The target is a heavy metal transporter from Pandoraea, or possibly just one domain of it. The site in question is a helix and the beta strand beside it, along with the loop connecting them.

Target sequence: MIGSRQKGYRSSGSPPDSPNLEPVGQLLKEYIMQVQVEGMSCGHCVKAVTRAITERDAAAKVNVDLGAGRVDVDSRLSPAEVTAAIADAGYTVKGTN

The starting binder is a 122-residue nanobody: QVQLVESGGGVVQAGGSLRLSCAASGSDGRMVYAAWYRQAPGNVRRLVAAIDIDDGNTNYEDSVRGRFTISRDNAENTVSLQMNSLKPEDTAIYYCNVMFDESGKGYFYNSWGQGTQVTVSS

Structure prediction before any mutation:
């Protein structure tokens, strides 16, 4: 049985005159903040960064890729608040997405 | 992926004791850090106790120091909170938070349990 699926607005739509091709909120996307952090070289650093974030949002989910220096944060905190938490832990944020 | 299950909560009279447990299942990583948080009615979730699994260092909120003990059992992949000399102000939902190192690859993540109620009556 072949169901008719709307995979959103495939690129076949013409952008100039047809606003009906806009995505109608059917895109599913995780709201995960990605933060590049300088100076994380060991497990102590990861624990410190994670605790700094969860102390400000105890429901936060934090993933750290130590080799890449990247921290993924699913939290109610804004990028500025996450950056402040990491700075308070003693680490420098190089960028956020 | 990983599931954390808290147990050991309940109703106890002031001065009594409870032991909370947080058991990890479905984990593909090594536990490296564990903590208990609590949330009293009308308050934010706050850190109660934490343990660094690698060096054994512990950290406690001042109000529970000397009464509560966080520990872990390597054989059971379990973190426990022994709570002695309980007071009515210890009444809260207690949550465990555990950090894992995915297969030793340097990819770390934390996970939360769903909470267990502790009620201390006078």
């Amino acid at each position: 049985m072949i169901g008719s699926r709307q995979k959103g607005y495939r690129s076949s739509g013409s952008p100039p005159d047809s606003p009906n091709l806009e995505p109608v909120g059917q895109l599913l996307k995780e709201y995960i903040m990605q933060v590049q952090v300088e100076g994380m070289s060991c497990g102590h650093c990861v624990k410190a960064v994670t605790r700094a974030i969860t102390e400000r949002d105890a429901a936060a989910k934090v993933n750290v890729d130590l080799g890449a220096g990247r921290v993924d944060v699913d939290s109610r905190l804004s990028p500025a608040e996450v950056t402040a938490a990491i700075a308070d832990a003693g680490y420098t944020v190089k960028g956020t997405n | 992926q990983v599931q954390l299950v808290e147990s050991g909560g309940g109703v106890v009279q002031a001065g009594g004791s409870l032991r909370l447990s947080c058991a990890a299942s479905g984990s593909d990583g090594r536990m490296v850090y564990a903590a208990w948080y609590r949330q009293a009615p009308g308050n934010v979730r706050r850190l109660v106790a934490a343990i660094d699994i690698d060096d054994g260092n512990t950290n406690y909120e001042d109000s529970v120091r000397g009464r509560f003990t966080i520990s872990r059992d390597n054989a059971e992949n379990t973190v426990s909170l022994q709570m002695n000399s309980l007071k009515p102000e210890d009444t809260a939902i207690y949550y465990c938070n555990v950090m894992f190192d995915e297969s030793g690859k340097g990819y770390f993540y934390n996970s939360w349990g769903q909470g267990t109620q502790v009620t201390v009556s006078s």

Numbering runs sequentially along each chain, with no antibody scheme applied. Every structure and binding outcome here is computed, and nothing has been measured. The starting nanobody is the current lead, though it has no reliably modelled position on the target.

The first design combines Y33F in CDR1 with G106I and Y109L in CDR3, and predicted binding is weaker. All three make the loops more hydrophobic, but neither version docks convincingly, so there are no contacts to explain the drop.

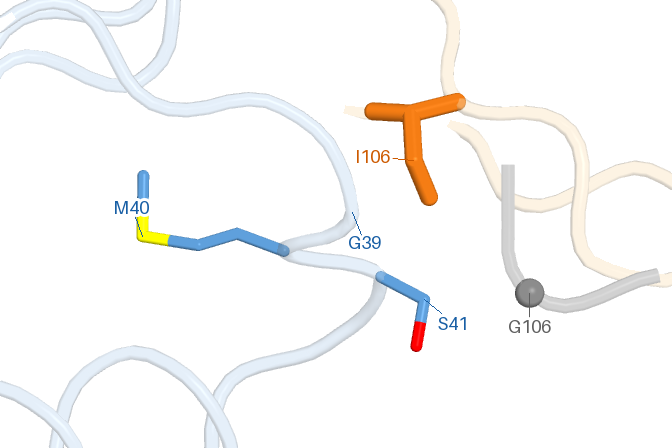
G106I near target G39, M40 and S41, with the old binder overlaid on the new pose (old side chain gray, new orange, target residues blue). Throughout, dashed lines are the polar contacts of just the one model drawn; the text counts only contacts that most of the models share.

If D55H is introduced in CDR2, binding is expected to suffer. A negative charge gives way to an imidazole ring, and the placement stays too uncertain to say why that matters.

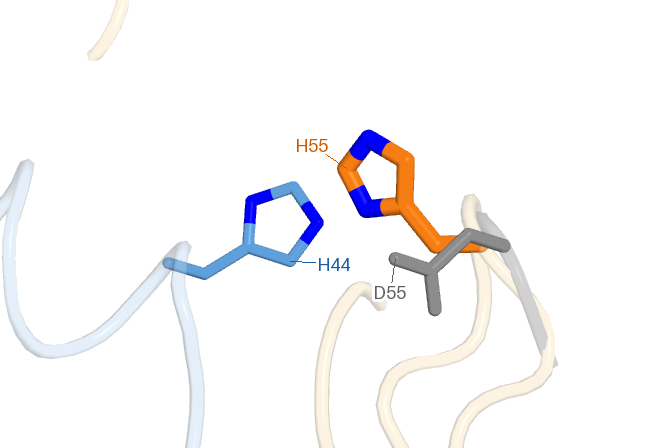
D55H near target H44, with the old binder overlaid.

Y33H, D52S and Y107L together are likely detrimental to predicted binding. They remove two tyrosine rings and an acid across the three CDRs, again with no trustworthy pose to interpret.

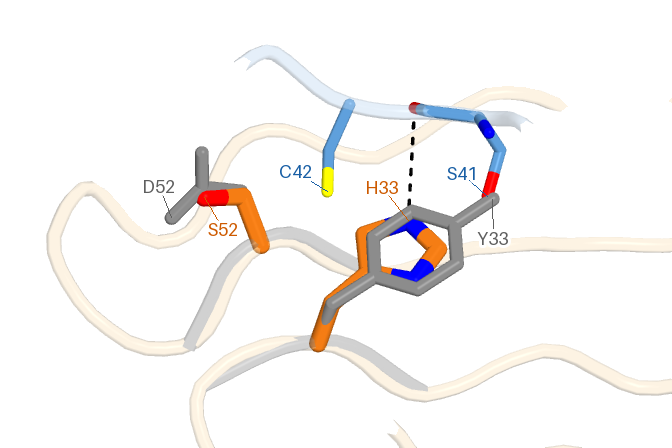
Y33H and D52S near target S41 and C42, with the old binder overlaid.

With D54A and F108L, the nanobody is predicted to underperform the current lead. CDR2 loses an acid and CDR3 an aromatic ring. Docking remains unresolved, and the two effects can't be separated.

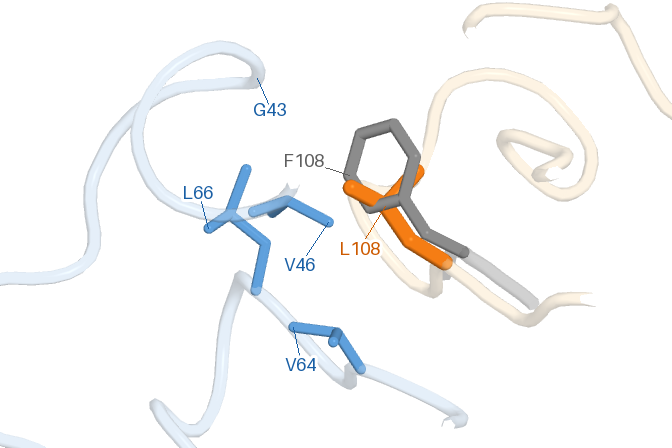
F108L with target G43, V46, V64 and L66.

Binding after F108I and N110G is computed to be weaker. Both shrink CDR3 side chains, and glycine may also loosen the loop, but no dependable interface exists to check that against. The starting sequence remains the lead.

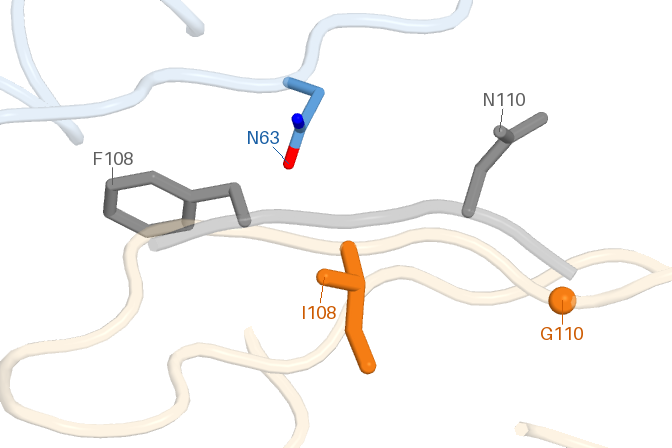
F108I and N110G near target N63, with the old binder overlaid.

Introduce M99L and G106N in CDR3, and the forecast is an improvement. A well-defined pose appears, with binder L99 against V46, K47 and T50 on the target helix. Binder N106 touches target L66 and pairs with it through a backbone hydrogen bond. Leucine may suit the helix surface, and replacing glycine may steady the loop, though either could be responsible. Both are carried forward.

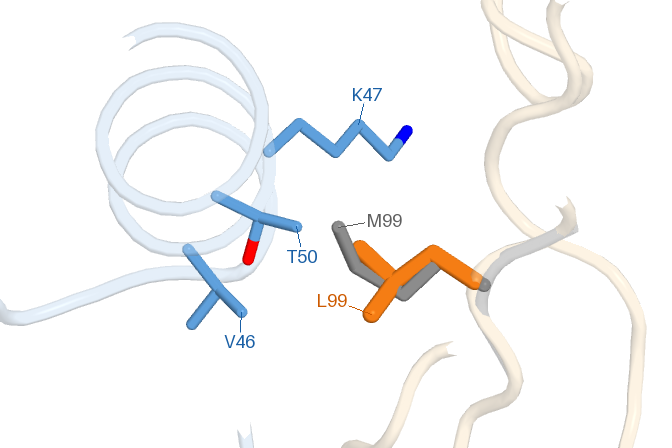
M99L with target V46, K47 and T50, with the old binder overlaid.

D52T is likely very damaging to modelled binding. In the current lead, binder D52 lies against target K47 and forms a salt bridge with it. Threonine can't supply that charge, and the pose becomes unreliable. Since this is a lone mutation, it is good evidence that the ion pair helps anchor CDR2.

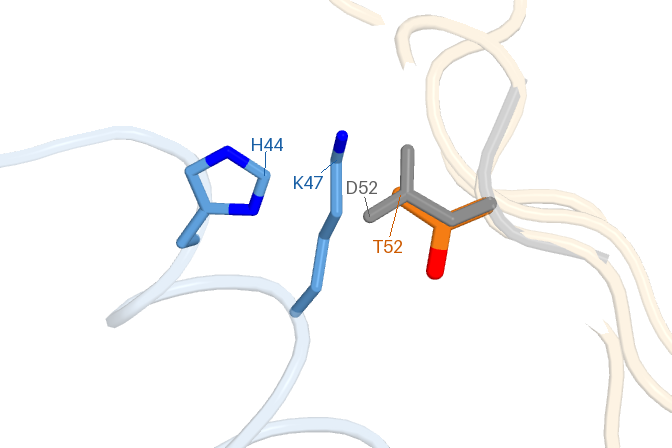
D52T with target H44 and K47, with the variant overlaid on the earlier pose.

With N110M, the nanobody outperforms the current lead in the prediction. Binder N110 hydrogen bonds to the backbone of target A60 and V62. Methionine keeps the main-chain pairing with V62 and trades the side-chain bonds for packing against T50, T54, K61 and V62. A long, flexible, nonpolar side chain appears to suit this space between helix and strand, even though binder L47 loses touch with target E55 and binder L99 with target V46. This becomes the lead.

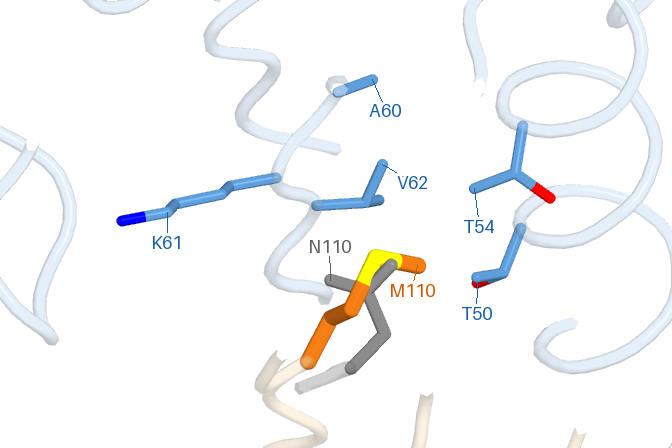
N110M with target T50, T54, A60, K61 and V62.

Binding after Y33Q, E102N and Y109Q is predicted to be stronger. Binder Y33 rests on target K47 and R51, whereas glutamine keeps the K47 contact and hydrogen bonds to T50. Binder Q109 settles against target N63, which the tyrosine only grazes, and position 102 has no lasting contact either way. The slimmer amides plausibly fit these polar surroundings better, but the credit belongs to the set, and all three are kept.

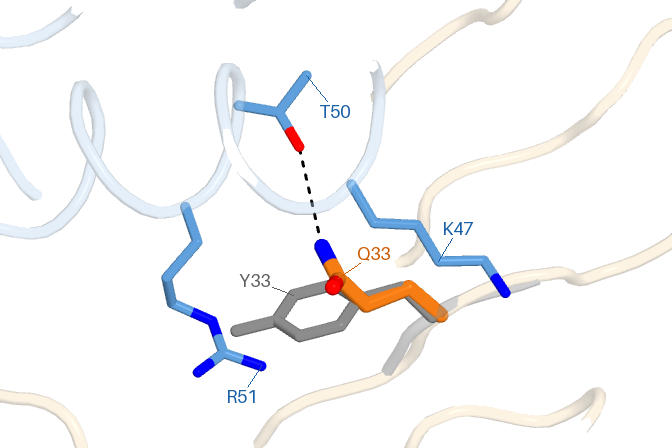
Y33Q with target K47, T50 and R51.

If F108L is introduced alone, the predicted result is a severe impairment. Binder F108 sits on target G43, V46 and L66 while its backbone bonds to V64. With leucine, the nanobody no longer docks reliably. Glycine leaves room on a helix surface, and a broad ring probably covers that patch better than a smaller, branched side chain.

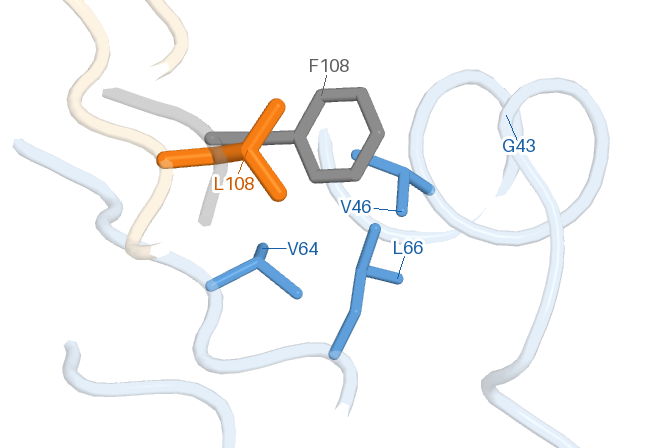
F108L beside target G43, V46, V64 and L66.

A50Y, D54E and N59D, all in CDR2, are likely neutral for predicted binding. Binder Y50 leans on target R51, which alanine hardly reaches. Binder E54 preserves the salt bridge to target K47, and D59 adds one to R51 where asparagine has no stable partner. The added contacts bring no net gain, perhaps because exposed ion pairs must compete with water. The lead is unchanged.

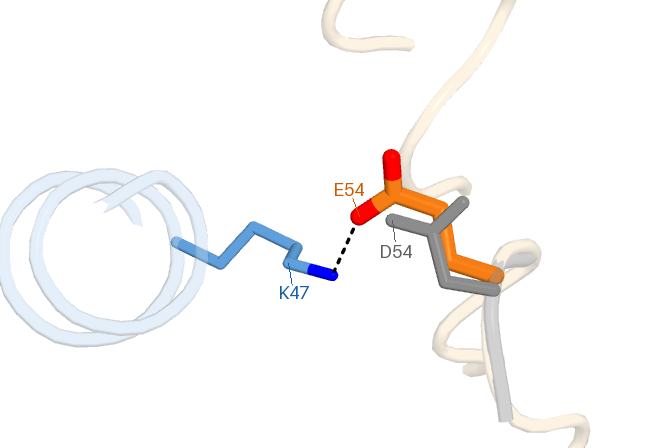
D54E with target K47.

With F100L and D101E in CDR3, the binder is expected to outperform the current lead. Neither position holds a steady contact before or after, and binder N106 actually loses its packing against target L66. The contacts don't explain this gain, although an effect on loop shape is possible. Both mutations go forward.

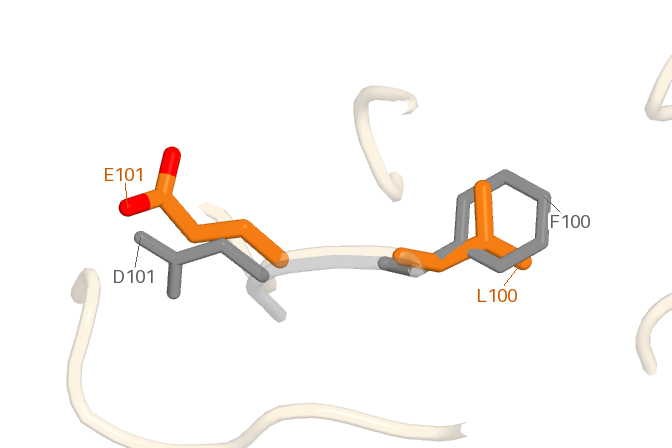
F100L and D101E with the old binder overlaid and no target residue near enough to draw.

Binding after Q33W and N106M comes out weaker in the prediction. In the current lead, binder Q33 hydrogen bonds to both T50 and R51 of the target, and tryptophan retains only the packing on K47. Binder M106 keeps the backbone bond to target L66 and adds contact with G67, while the pose shifts. The lost polar bonds are a plausible cost, but neither mutation is isolated.

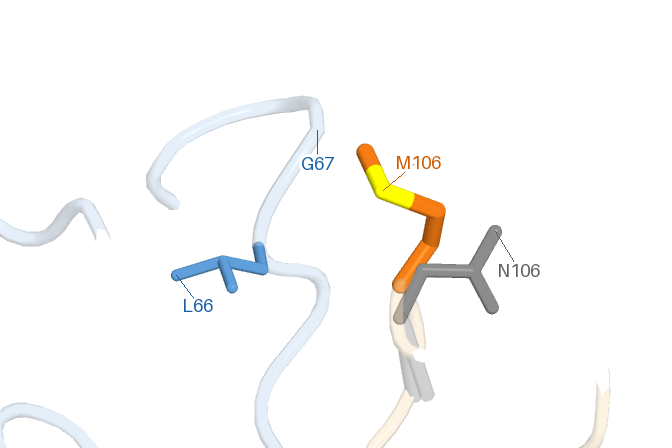
N106M with target L66 and G67.

If D54N and L99F are introduced, modelled binding falls sharply, and the pose is no longer dependable. Asparagine removes the charge that binder D54 pairs with target K47. Phenylalanine puts a larger ring where binder L99 fits against target K47 and T50. Lost attraction, crowding or both could account for it.

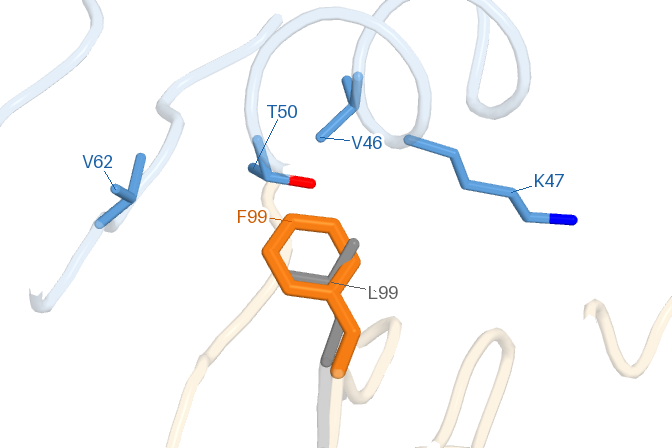
L99F with target V46, K47, T50 and V62, with the variant overlaid on the earlier pose.

F108L, now tried on the updated lead, is likely highly detrimental to predicted binding. The pose moves, and position 108 leaves target G43, V46 and L66 for T50. Its backbone bonds to V62 instead of V64, and binder Q33 loses its hydrogen bond to T50. This suggests the phenylalanine helps hold CDR3 in register along the target strand.

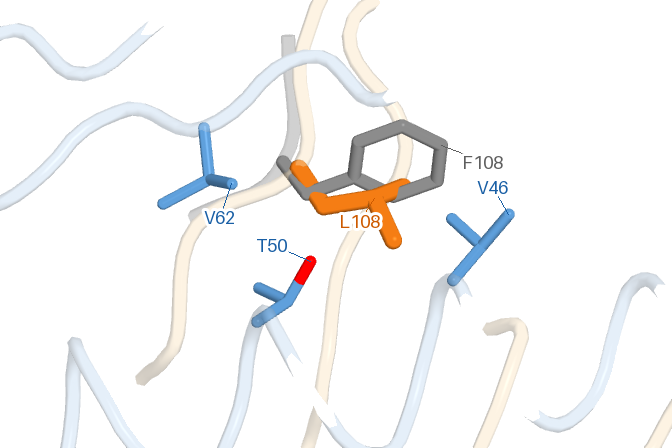
F108L with target V46, T50 and V62, with the old binder overlaid.

With N59R and Y107N, the nanobody is computed to underperform the current lead. Binder R59 gains a salt bridge to target E55 but also presses against the like-charged R51. Binder Y107 lies along target N63, V64 and D65 and hydrogen bonds to N63, whereas asparagine merely brushes V64 and D65. Repulsion and reduced strand coverage could each contribute.

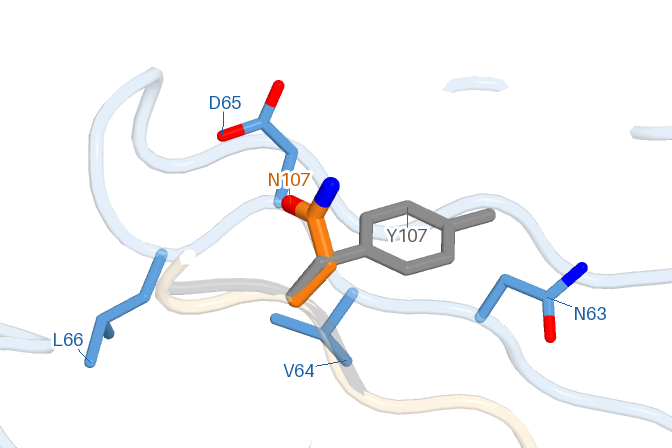
Y107N with target N63, V64, D65 and L66.

Binding after Q33L and F108L is predicted to be much weaker. Binder L33 touches target K47 and R51 but can't make glutamine's hydrogen bonds. Binder L108 keeps the backbone bond to target V64 and packs against V46, V64 and L66, but misses G43. Binder L99 also loses target K47, and M110 loses T50. So even with the register intact, the fit against the helix seems looser.

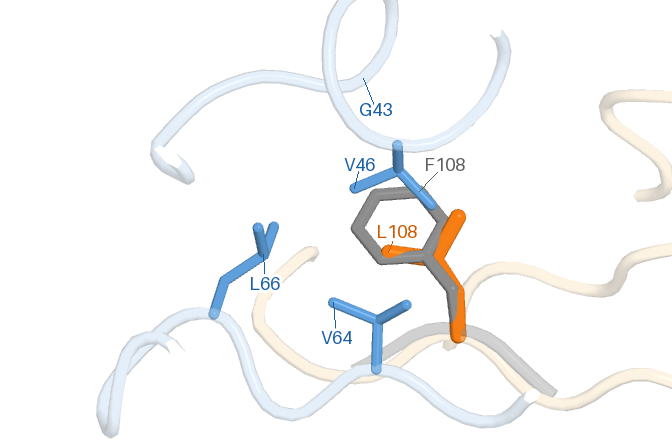
F108L alongside target G43, V46, V64 and L66.

If Q33Y and Y107T are introduced, the expected result is a large impairment. Tyrosine at binder position 33 touches only target R51, giving up the K47 packing and the hydrogen bonds. Binder T107 reaches just D65, losing the tyrosine's hold on N63 and V64. Added packing of binder F108 on target V64 and Q109 on N63 apparently doesn't compensate.

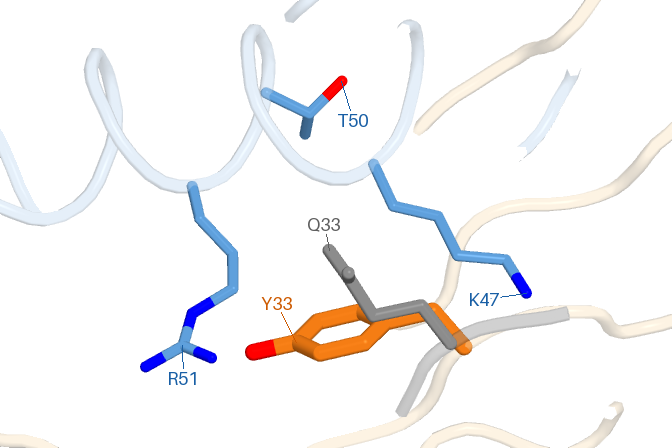
Q33Y with target K47, T50 and R51.

The best design overall is the lead produced by F100L and D101E, which also carries Y33Q, M99L, E102N, G106N, Y109Q and N110M. It has a confidently modelled interface and is predicted to bind far better than the start.

Final sequence: QVQLVESGGGVVQAGGSLRLSCAASGSDGRMVQAAWYRQAPGNVRRLVAAIDIDDGNTNYEDSVRGRFTISRDNAENTVSLQMNSLKPEDTAIYYCNVLLENSGKNYFQMSWGQGTQVTVSS

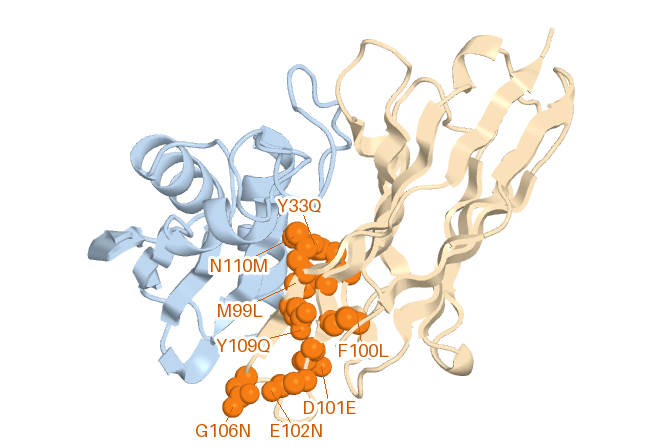
The whole final complex, with the target pale blue, the binder pale orange and side chains that differ from the start as orange spheres.

For this target, the predictions favor a CDR3 that runs along the exposed strand, with binder positions 106, 108 and 110 pairing their backbones with target L66, V64 and V62. The best-supported side chains are phenylalanine at 108, covering target G43, V46 and L66, and methionine at 110, bridging helix and strand. Tyrosine at 107 along the strand and leucine at 99 against the helix also look useful, though those positions only change in combination with others.

On the helix, the predictions favor acids around target K47, most clearly binder D52, with either aspartate or glutamate apparently acceptable at 54. Binder V32 also contacts K47, and glutamine at 33 supplies hydrogen bonds to target T50 and R51. Framework residues Y37, R45 and W112 complete the interface around target T54 and the A58 to A60 loop.

The clearest things to avoid are leucine at 108 and loss of the charge at 52. More tentatively, avoid a neutral residue at 54, a short side chain at 107, aromatic or purely nonpolar residues at 33, a bulky ring at 99, and a positive charge facing target R51.